The target was an anti-sigma factor antagonist from Leptospira, possibly a single domain of the protein. The binding site consisted of two helical stretches and their adjoining loops, and the binder was a 63-residue minibinder.

Target sequence: MKIIVNESDLTYEGLSDFHRKITELIDKTEIDLLLDFHKISMTLDSSTIGELMKFHSLMKAKHLTLRLINVNKLTRTVFRLNKLDSILAFEDSIPS

Starting binder sequence: NPKEAARAFRIPFIKNLFSYLKEEGAASEGLTSFYNEVIFGNAPDEAVIELERKVLETLRKHL

Here is the predicted structure of the unmutated complex.
């Protein structure tokens, strides 16, 4: 199941609605959830990363994987500096 | 408490990024002063959020 992330989802005011939307999908899904960040040019902040860690844990509890694609280089560096790159599954986009 | 959990994660996140910038020589005197004020003071959440924004912006420019 692929979800395209919009920058409005990651604002301070939008993050609560994003949390609700994704957790409802996680509750219902029987397959891996793929979050696509191709529209995101900004660096993900601690609030967004904290939400991704919560989503990861919920998926893992169901023996499923939260997959992150098209995450920009700066954000991947931020994850590495916080030792989170071994926890979250990052995937490179492959052109079809 | 959601607010306390969010702040508890945000502070270590900021510390890790600032530590890297300091090691790289990219932490200005102004950023360092703001960091110390927020981290060692009883700063409100707005100030912590602003510090994070400044640290992330500095990191973006450095990389």
């Amino acid at each position: 199941m692929k979800i395209i992330v919009n920058e409005s989802d990651l604002t301070y005011e939008g993050l609560s609605d994003f949390h609700r939307k994704i957790t409802e999908l996680i509750d219902k899904t029987e397959i891996d959830l793929l979050l696509d960040f191709h529209k995101i040019s900004m660096t993900l902040d601690s609030s967004t990363i904290g939400e991704l860690m919560k989503f990861h844990s919920l998926m893992k509890a169901k023996h499923l994987t939260l997959r992150l694609i098209n995450v920009n280089k700066l954000t991947r560096t931020v994850f590495r500096l916080n030792k989170l790159d071994s926890i979250l599954a990052f995937e490179d986009s492959i052109p079809s | 408490n959601p607010k306390e959990a969010a702040r508890a994660f945000r502070i270590p996140f900021i510390k890790n990024l600032f530590s890297y910038l300091k090691e790289e020589g990219a932490a200005s005197e102004g950023l360092t002063s703001f960091y110390n004020e927020v981290i060692f003071g009883n700063a409100p959440d707005e100030a912590v959020i602003e510090l994070e924004r400044k640290v992330l912006e500095t990191l973006r420019k450095h990389l």

Every structure and outcome described here was computed, and none was measured.

At the start, binder helix 1 laid Phe9, Phe13, Leu17 and Tyr20 across the site, while its Arg10 and Asn16 hydrogen-bonded to target Ser47 and Asn82, respectively. On binder helix 3, Glu52 hydrogen-bonded to target Ser46, Leu56 lay against target Asp45, and Leu59, Arg60 and the terminal Leu63 gathered around target Leu74. Each design was compared with the parent sequence, meaning the best one up to that point.

R10Y+R60Q+L63H was disfavored by the calculation. No reliable binding mode emerged, so the new side chains could not be assigned contacts. The mutations replaced both the arginine bonded to target Ser47 and the residues of the binder's tail at positions 60 and 63, which covered target Leu74. Either change could have loosened the fit.

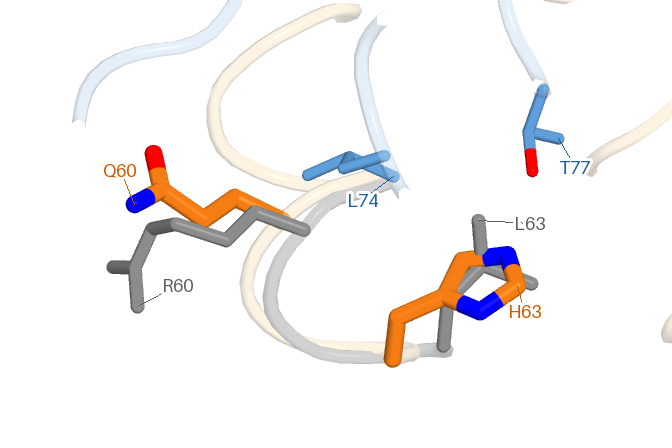
L63H and R60Q are shown near target Leu74 and Thr77, with old side chains in gray, new ones in orange and target residues in blue. Dashes in these pictures mark polar contacts in a single prediction; the text goes by what most predictions agree on, which may be fewer bonds.

The calculation favored L17V+L63Q, which became the parent sequence. Binder Leu17 had rested on target Val78 and Leu81, whereas the shorter valine only grazed Leu81 and Asn82. At the binder's end, Gln63 kept the contact with target Leu74 but gave up Thr77. A polar residue may suit an exposed terminus, but the reduced contacts did not explain the gain.

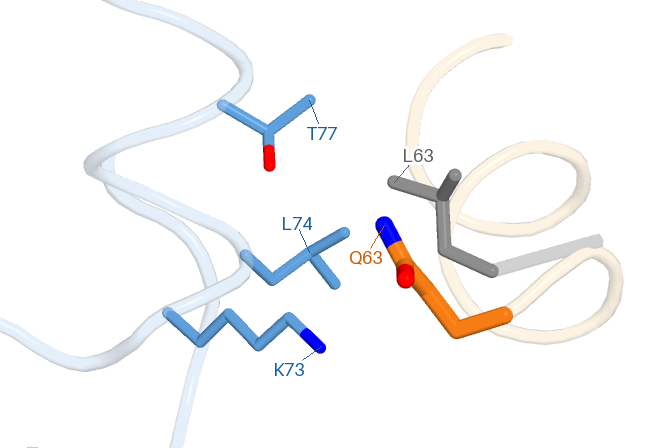
L63Q is shown with target Lys73, Leu74 and Thr77.

L59I+R60K was disfavored. Both helix 3 positions still touched target Leu74, while binder Pro2 and Lys3 lost their contacts with target Glu51 and Tyr12. Isoleucine branches closer to the backbone than leucine and might have shifted the helix, although the local contacts revealed no clear defect.

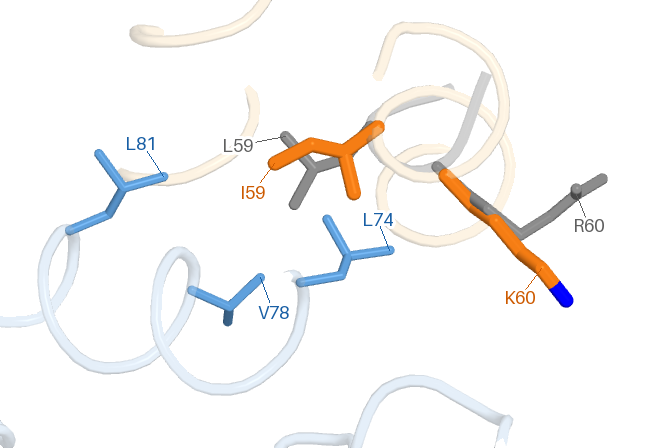
L59I and R60K are shown with target Leu74, Val78 and Leu81.

P2N+P12H+V17W was also disfavored by the calculation. Binder Trp17 reached target Ile49, Val78 and Leu81, far more nonpolar surface than valine had covered, and His12 brushed target Asn82 as proline had. However, Asn2 lost the proline's contacts with target His19 and Glu51, and binder Lys3 and Ala6 lost theirs too. Binder Phe9 moved from target Ile49 toward Gly50, and binder Phe13 picked up target Leu84. The bulky indole may have displaced helix 1.

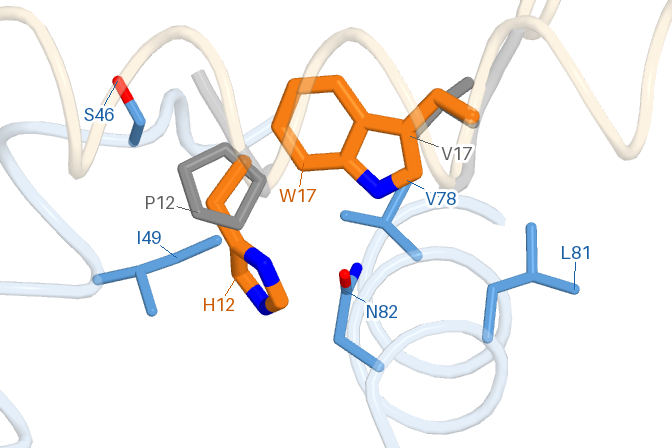
V17W and P12H are shown with target Ser46, Ile49, Val78, Leu81 and Asn82.

K3F+A5G+R60K was neither favored nor disfavored, and the parent sequence was kept. Binder position 3 exchanged target Tyr12 for Leu15, Gly5 lost the alanine's faint contact with target Lys54, and Lys60 stayed on target Leu74. Since R60K was tolerated here, L59I became the likelier cause of the earlier L59I+R60K result.

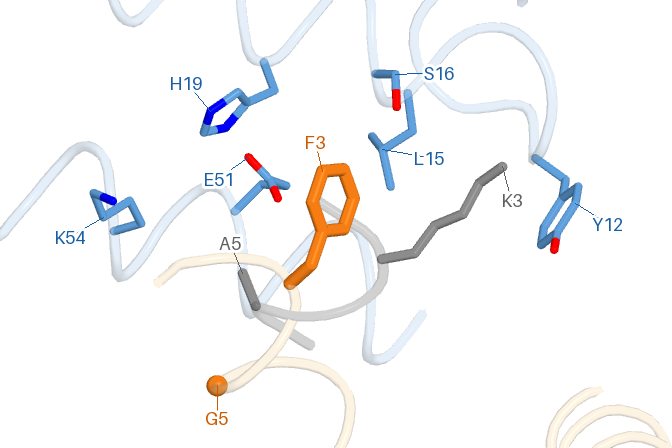
K3F and A5G are shown with target Tyr12, Leu15, Ser16, His19, Glu51 and Lys54.

The calculation strongly disfavored R10T+F13H+N16Y+E52L. It produced no dependable complex. In the parent sequence, binder Arg10 had hydrogen-bonded to target Ser46 and Ser47, Glu52 to Ser46, and Asn16 to Asn82, while Phe13 spanned the middle of the site. Threonine is much shorter than arginine, tyrosine much larger than asparagine, and leucine has no side-chain hydrogen-bonding group. The polar network was probably dismantled, though no single mutation could be blamed.

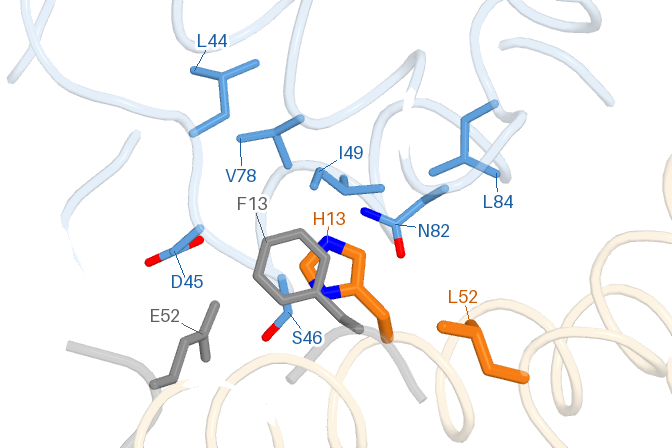
F13H and E52L are shown with target residues including Asp45, Ser46, Ile49, Val78 and Asn82.

P2K+F13L left the calculation essentially indifferent and was not carried forward. Binder Leu13 retained target Ser46, Val78 and Asn82 but released Asp45 and Ile49, while binder Phe9 gained target Gly50 and Met53. Lys2 kept target His19 and lost Glu51. An aromatic ring at binder position 13 therefore appeared dispensable.

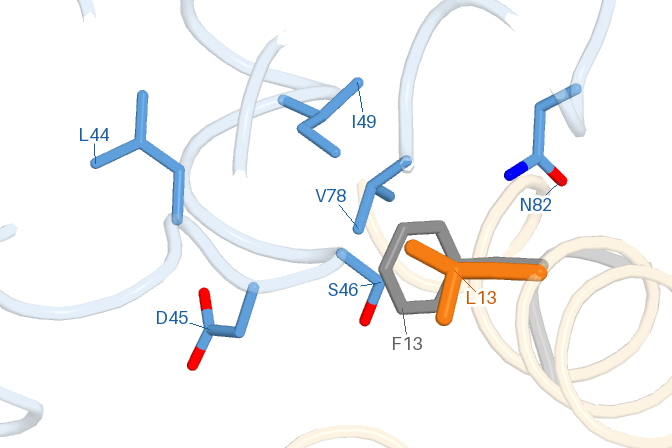
F13L is shown with target Leu44, Asp45, Ser46, Ile49, Val78 and Asn82.

F9Q+R10M+L59Y was heavily disfavored, and the binder could not be placed with confidence. Binder Phe9 had covered target Ser46, Ile49, Asn82 and Leu84, a partly hydrophobic patch that glutamine would fit poorly. Methionine could not reproduce the bonds from Arg10 to the target serines, and Tyr59 added bulk where leucine had met target Leu74.

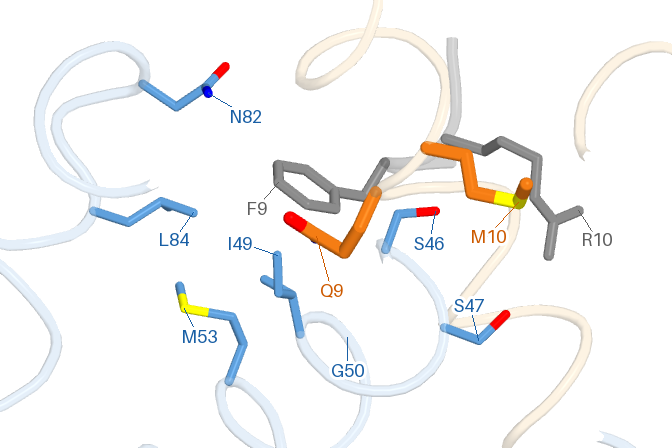
F9Q and R10M are shown with target residues including Ser46, Ser47, Ile49 and Leu84.

For A6L+R10H, the calculation was again strongly unfavorable. No settled arrangement was found. Binder Ala6 had sat against target Ser47, one helical turn from Arg10. Leucine may have crowded that spot, and histidine probably lacked the reach to bond to target Ser46 and Ser47 as arginine had.

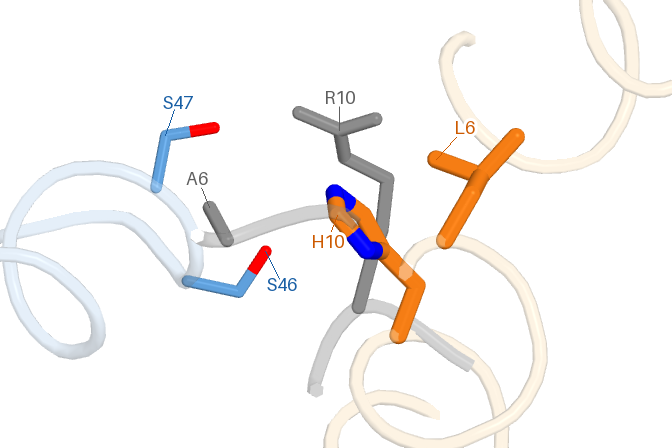
R10H and A6L are shown with target Ser46 and Ser47.

K3R+F9Y was disfavored by the calculation. Binder Arg3 lay on target Tyr12 just as lysine had, but Tyr9 contacted only target Gly50, abandoning Ser46, Ile49, Asn82 and Leu84. This pointed to position 9, where the added hydroxyl may have kept the ring from settling onto nonpolar side chains.

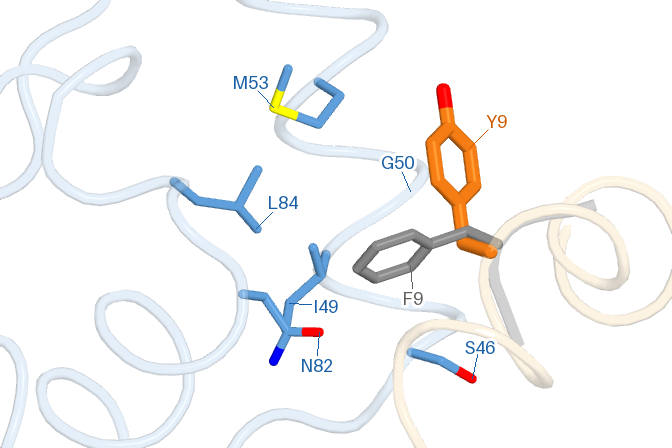
F9Y is shown with target Ser46, Ile49, Gly50, Met53, Asn82 and Leu84.

The calculation likewise disfavored P2F+A6M+F9H. Binder Phe2 found no lasting partner in place of target His19 and Glu51, and Met6 preserved the contact with target Ser47. His9, smaller and more polar than phenylalanine, merely skimmed target Ser46. Loss of hydrophobic coverage at position 9 was again a plausible cause.

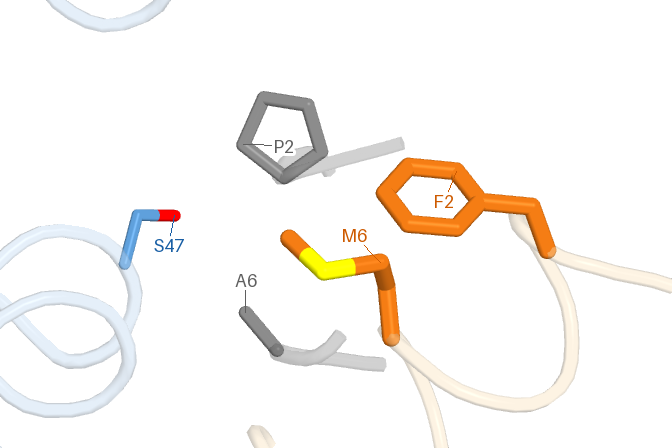
P2F and A6M are shown with target Ser47, with the old binder laid onto the new pose.

P12S+F13V+S19A was strongly favored by the calculation and became the parent sequence. Binder Val13 kept target Ser46 and Asn82 while giving up Asp45, Ile49 and Val78. Ser12 grazed target Asn82 as before, and position 19 remained off the interface. On helix 3, Glu52 gained packing against target Asp45 and Leu56 reached target Thr43, while binder Pro2 and Lys3 lost their contacts. The smaller valine may have let the binder reseat, and removing a proline and adding an alanine may have steadied helix 1. These effects could not be separated.

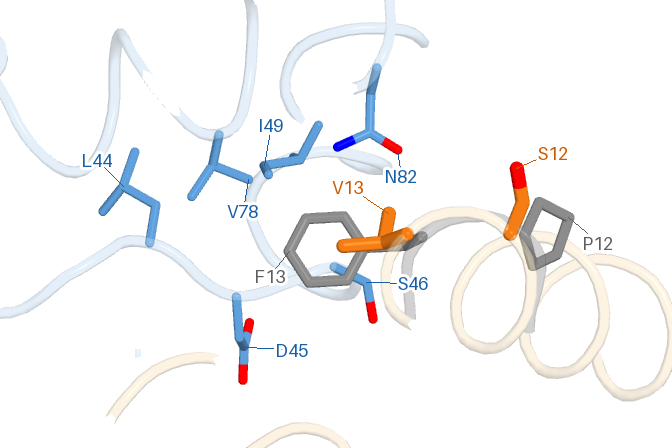
F13V and P12S are shown with target Leu44, Asp45, Ser46, Ile49, Val78 and Asn82.

F9H+R10E+Q63E was sharply disfavored and yielded no trustworthy complex. It removed the phenyl ring from target Ser46, Ile49 and Gly50 and made the binder residue beside target Leu74 acidic. It also turned binder Arg10, a hydrogen-bond donor to the target serines, into a carboxylate that could have been repelled by nearby target Asp45.

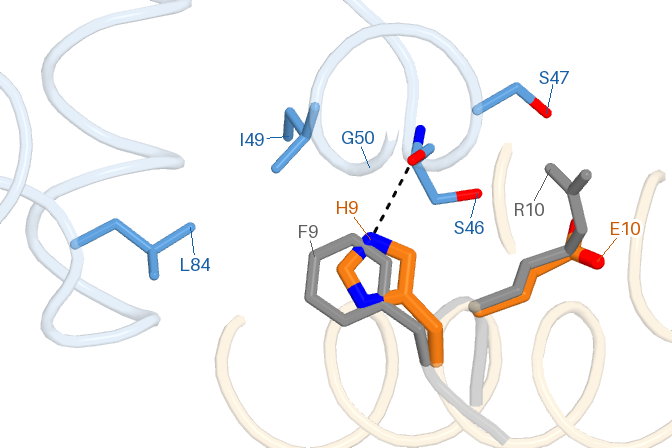
F9H and R10E are shown with target Ser46, Ser47, Ile49, Gly50 and Leu84.

The calculation strongly disfavored V13I+L59V. Binder Ile13 touched target Ser46 and Asn82 just as valine had, but Val59 hardly reached target Leu74. Shortening position 59 may have weakened this hydrophobic contact or the binder's own core, and the larger Ile13 could also have contributed. The small contact change did not account for the size of the effect.

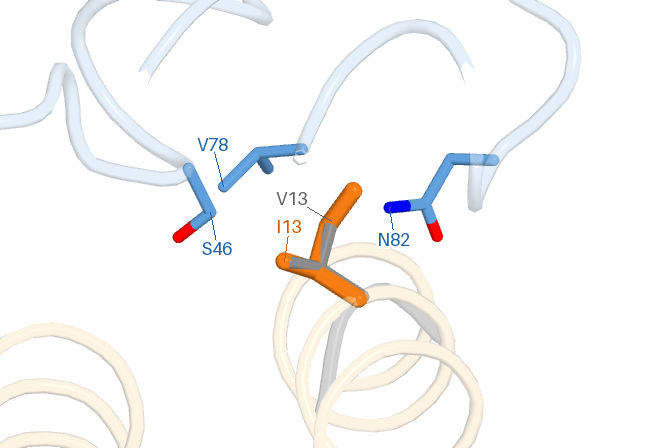
V13I is shown with target Ser46, Val78 and Asn82.

E52Q+L56P+L59M was strongly disfavored as well, with no convincing placement of the binder. Binder Glu52 had hydrogen-bonded to target Ser46, including its backbone. Glutamine removed the like charge beside target Asp45, but it is a weaker hydrogen-bond acceptor. Proline replaced a leucine resting on target Thr43 and Asp45 and probably disrupted helix 3, which would have masked any effect of Gln52 or of Met59, at the position facing target Leu74.

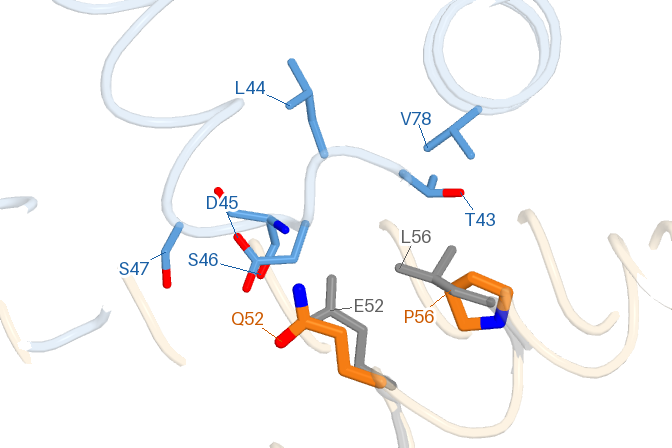
L56P and E52Q are shown with target residues including Thr43, Asp45 and Ser46, with the variant laid onto the earlier design's pose.

N1S+P2S+F40Y+K61R was favored by the calculation and was carried forward. None of these binder positions held a steady contact with the target before or after, and the only interface change was that binder Leu56 left target Thr43. The contacts did not explain the gain, which may have arisen within the binder's own fold.

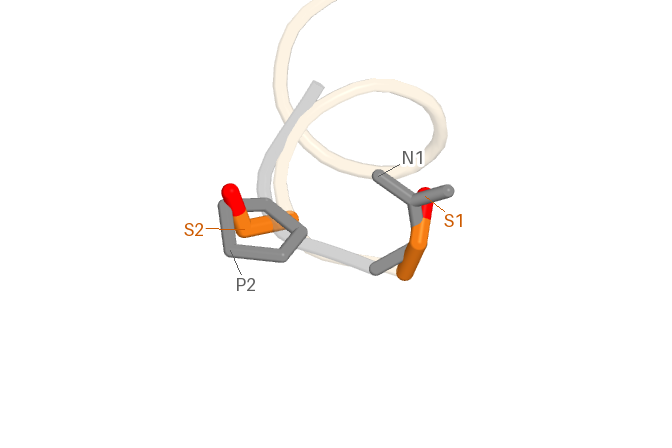
N1S and P2S are shown, with no target residue close enough to be drawn.

This was the best design overall. It carried N1S+P2S+P12S+F13V+L17V+S19A+F40Y+K61R+L63Q, was strongly favored over the start, and had a confidently predicted interface.

Final binder sequence: SSKEAARAFRISVIKNVFAYLKEEGAASEGLTSFYNEVIYGNAPDEAVIELERKVLETLRRHQ

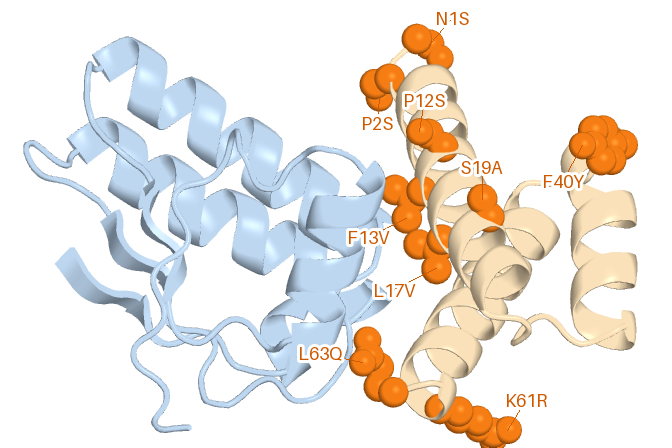
The whole final complex is shown with the target in pale blue, the binder in pale orange and side chains that differ from the start as orange spheres.

For this target, the predictions favored a binder that gripped Ser46 with hydrogen bonds and covered the nonpolar surface beside it. Binder position 10 called for arginine, long enough to bond to target Ser46 and Ser47, and position 52 for glutamate bonded to Ser46, despite the neighboring Asp45. Position 9 called for phenylalanine over target Ile49 and Leu84. Binder Asn16 bonded to target Asn82, Tyr20 covered target Leu81, and Leu56 lay on target Asp45. The compact valine at positions 13 and 17 belonged to favored designs. Around target Leu74, the predictions favored keeping binder Leu59, although it was not among the final steady contacts, with a long basic side chain at 60 and glutamine at 63.

The changes to avoid, as predicted, were polar replacements at binder position 9, tryptophan at 17, proline within helix 3, and loss of Arg10, Glu52 or Leu59. All were tested alongside other mutations, so the evidence was firmest at positions 9, 10 and 59, where varied replacements repeatedly appeared in disfavored designs. Contacts from the binder's N-terminus appeared expendable, and larger side chains were no dependable route to better predicted binding.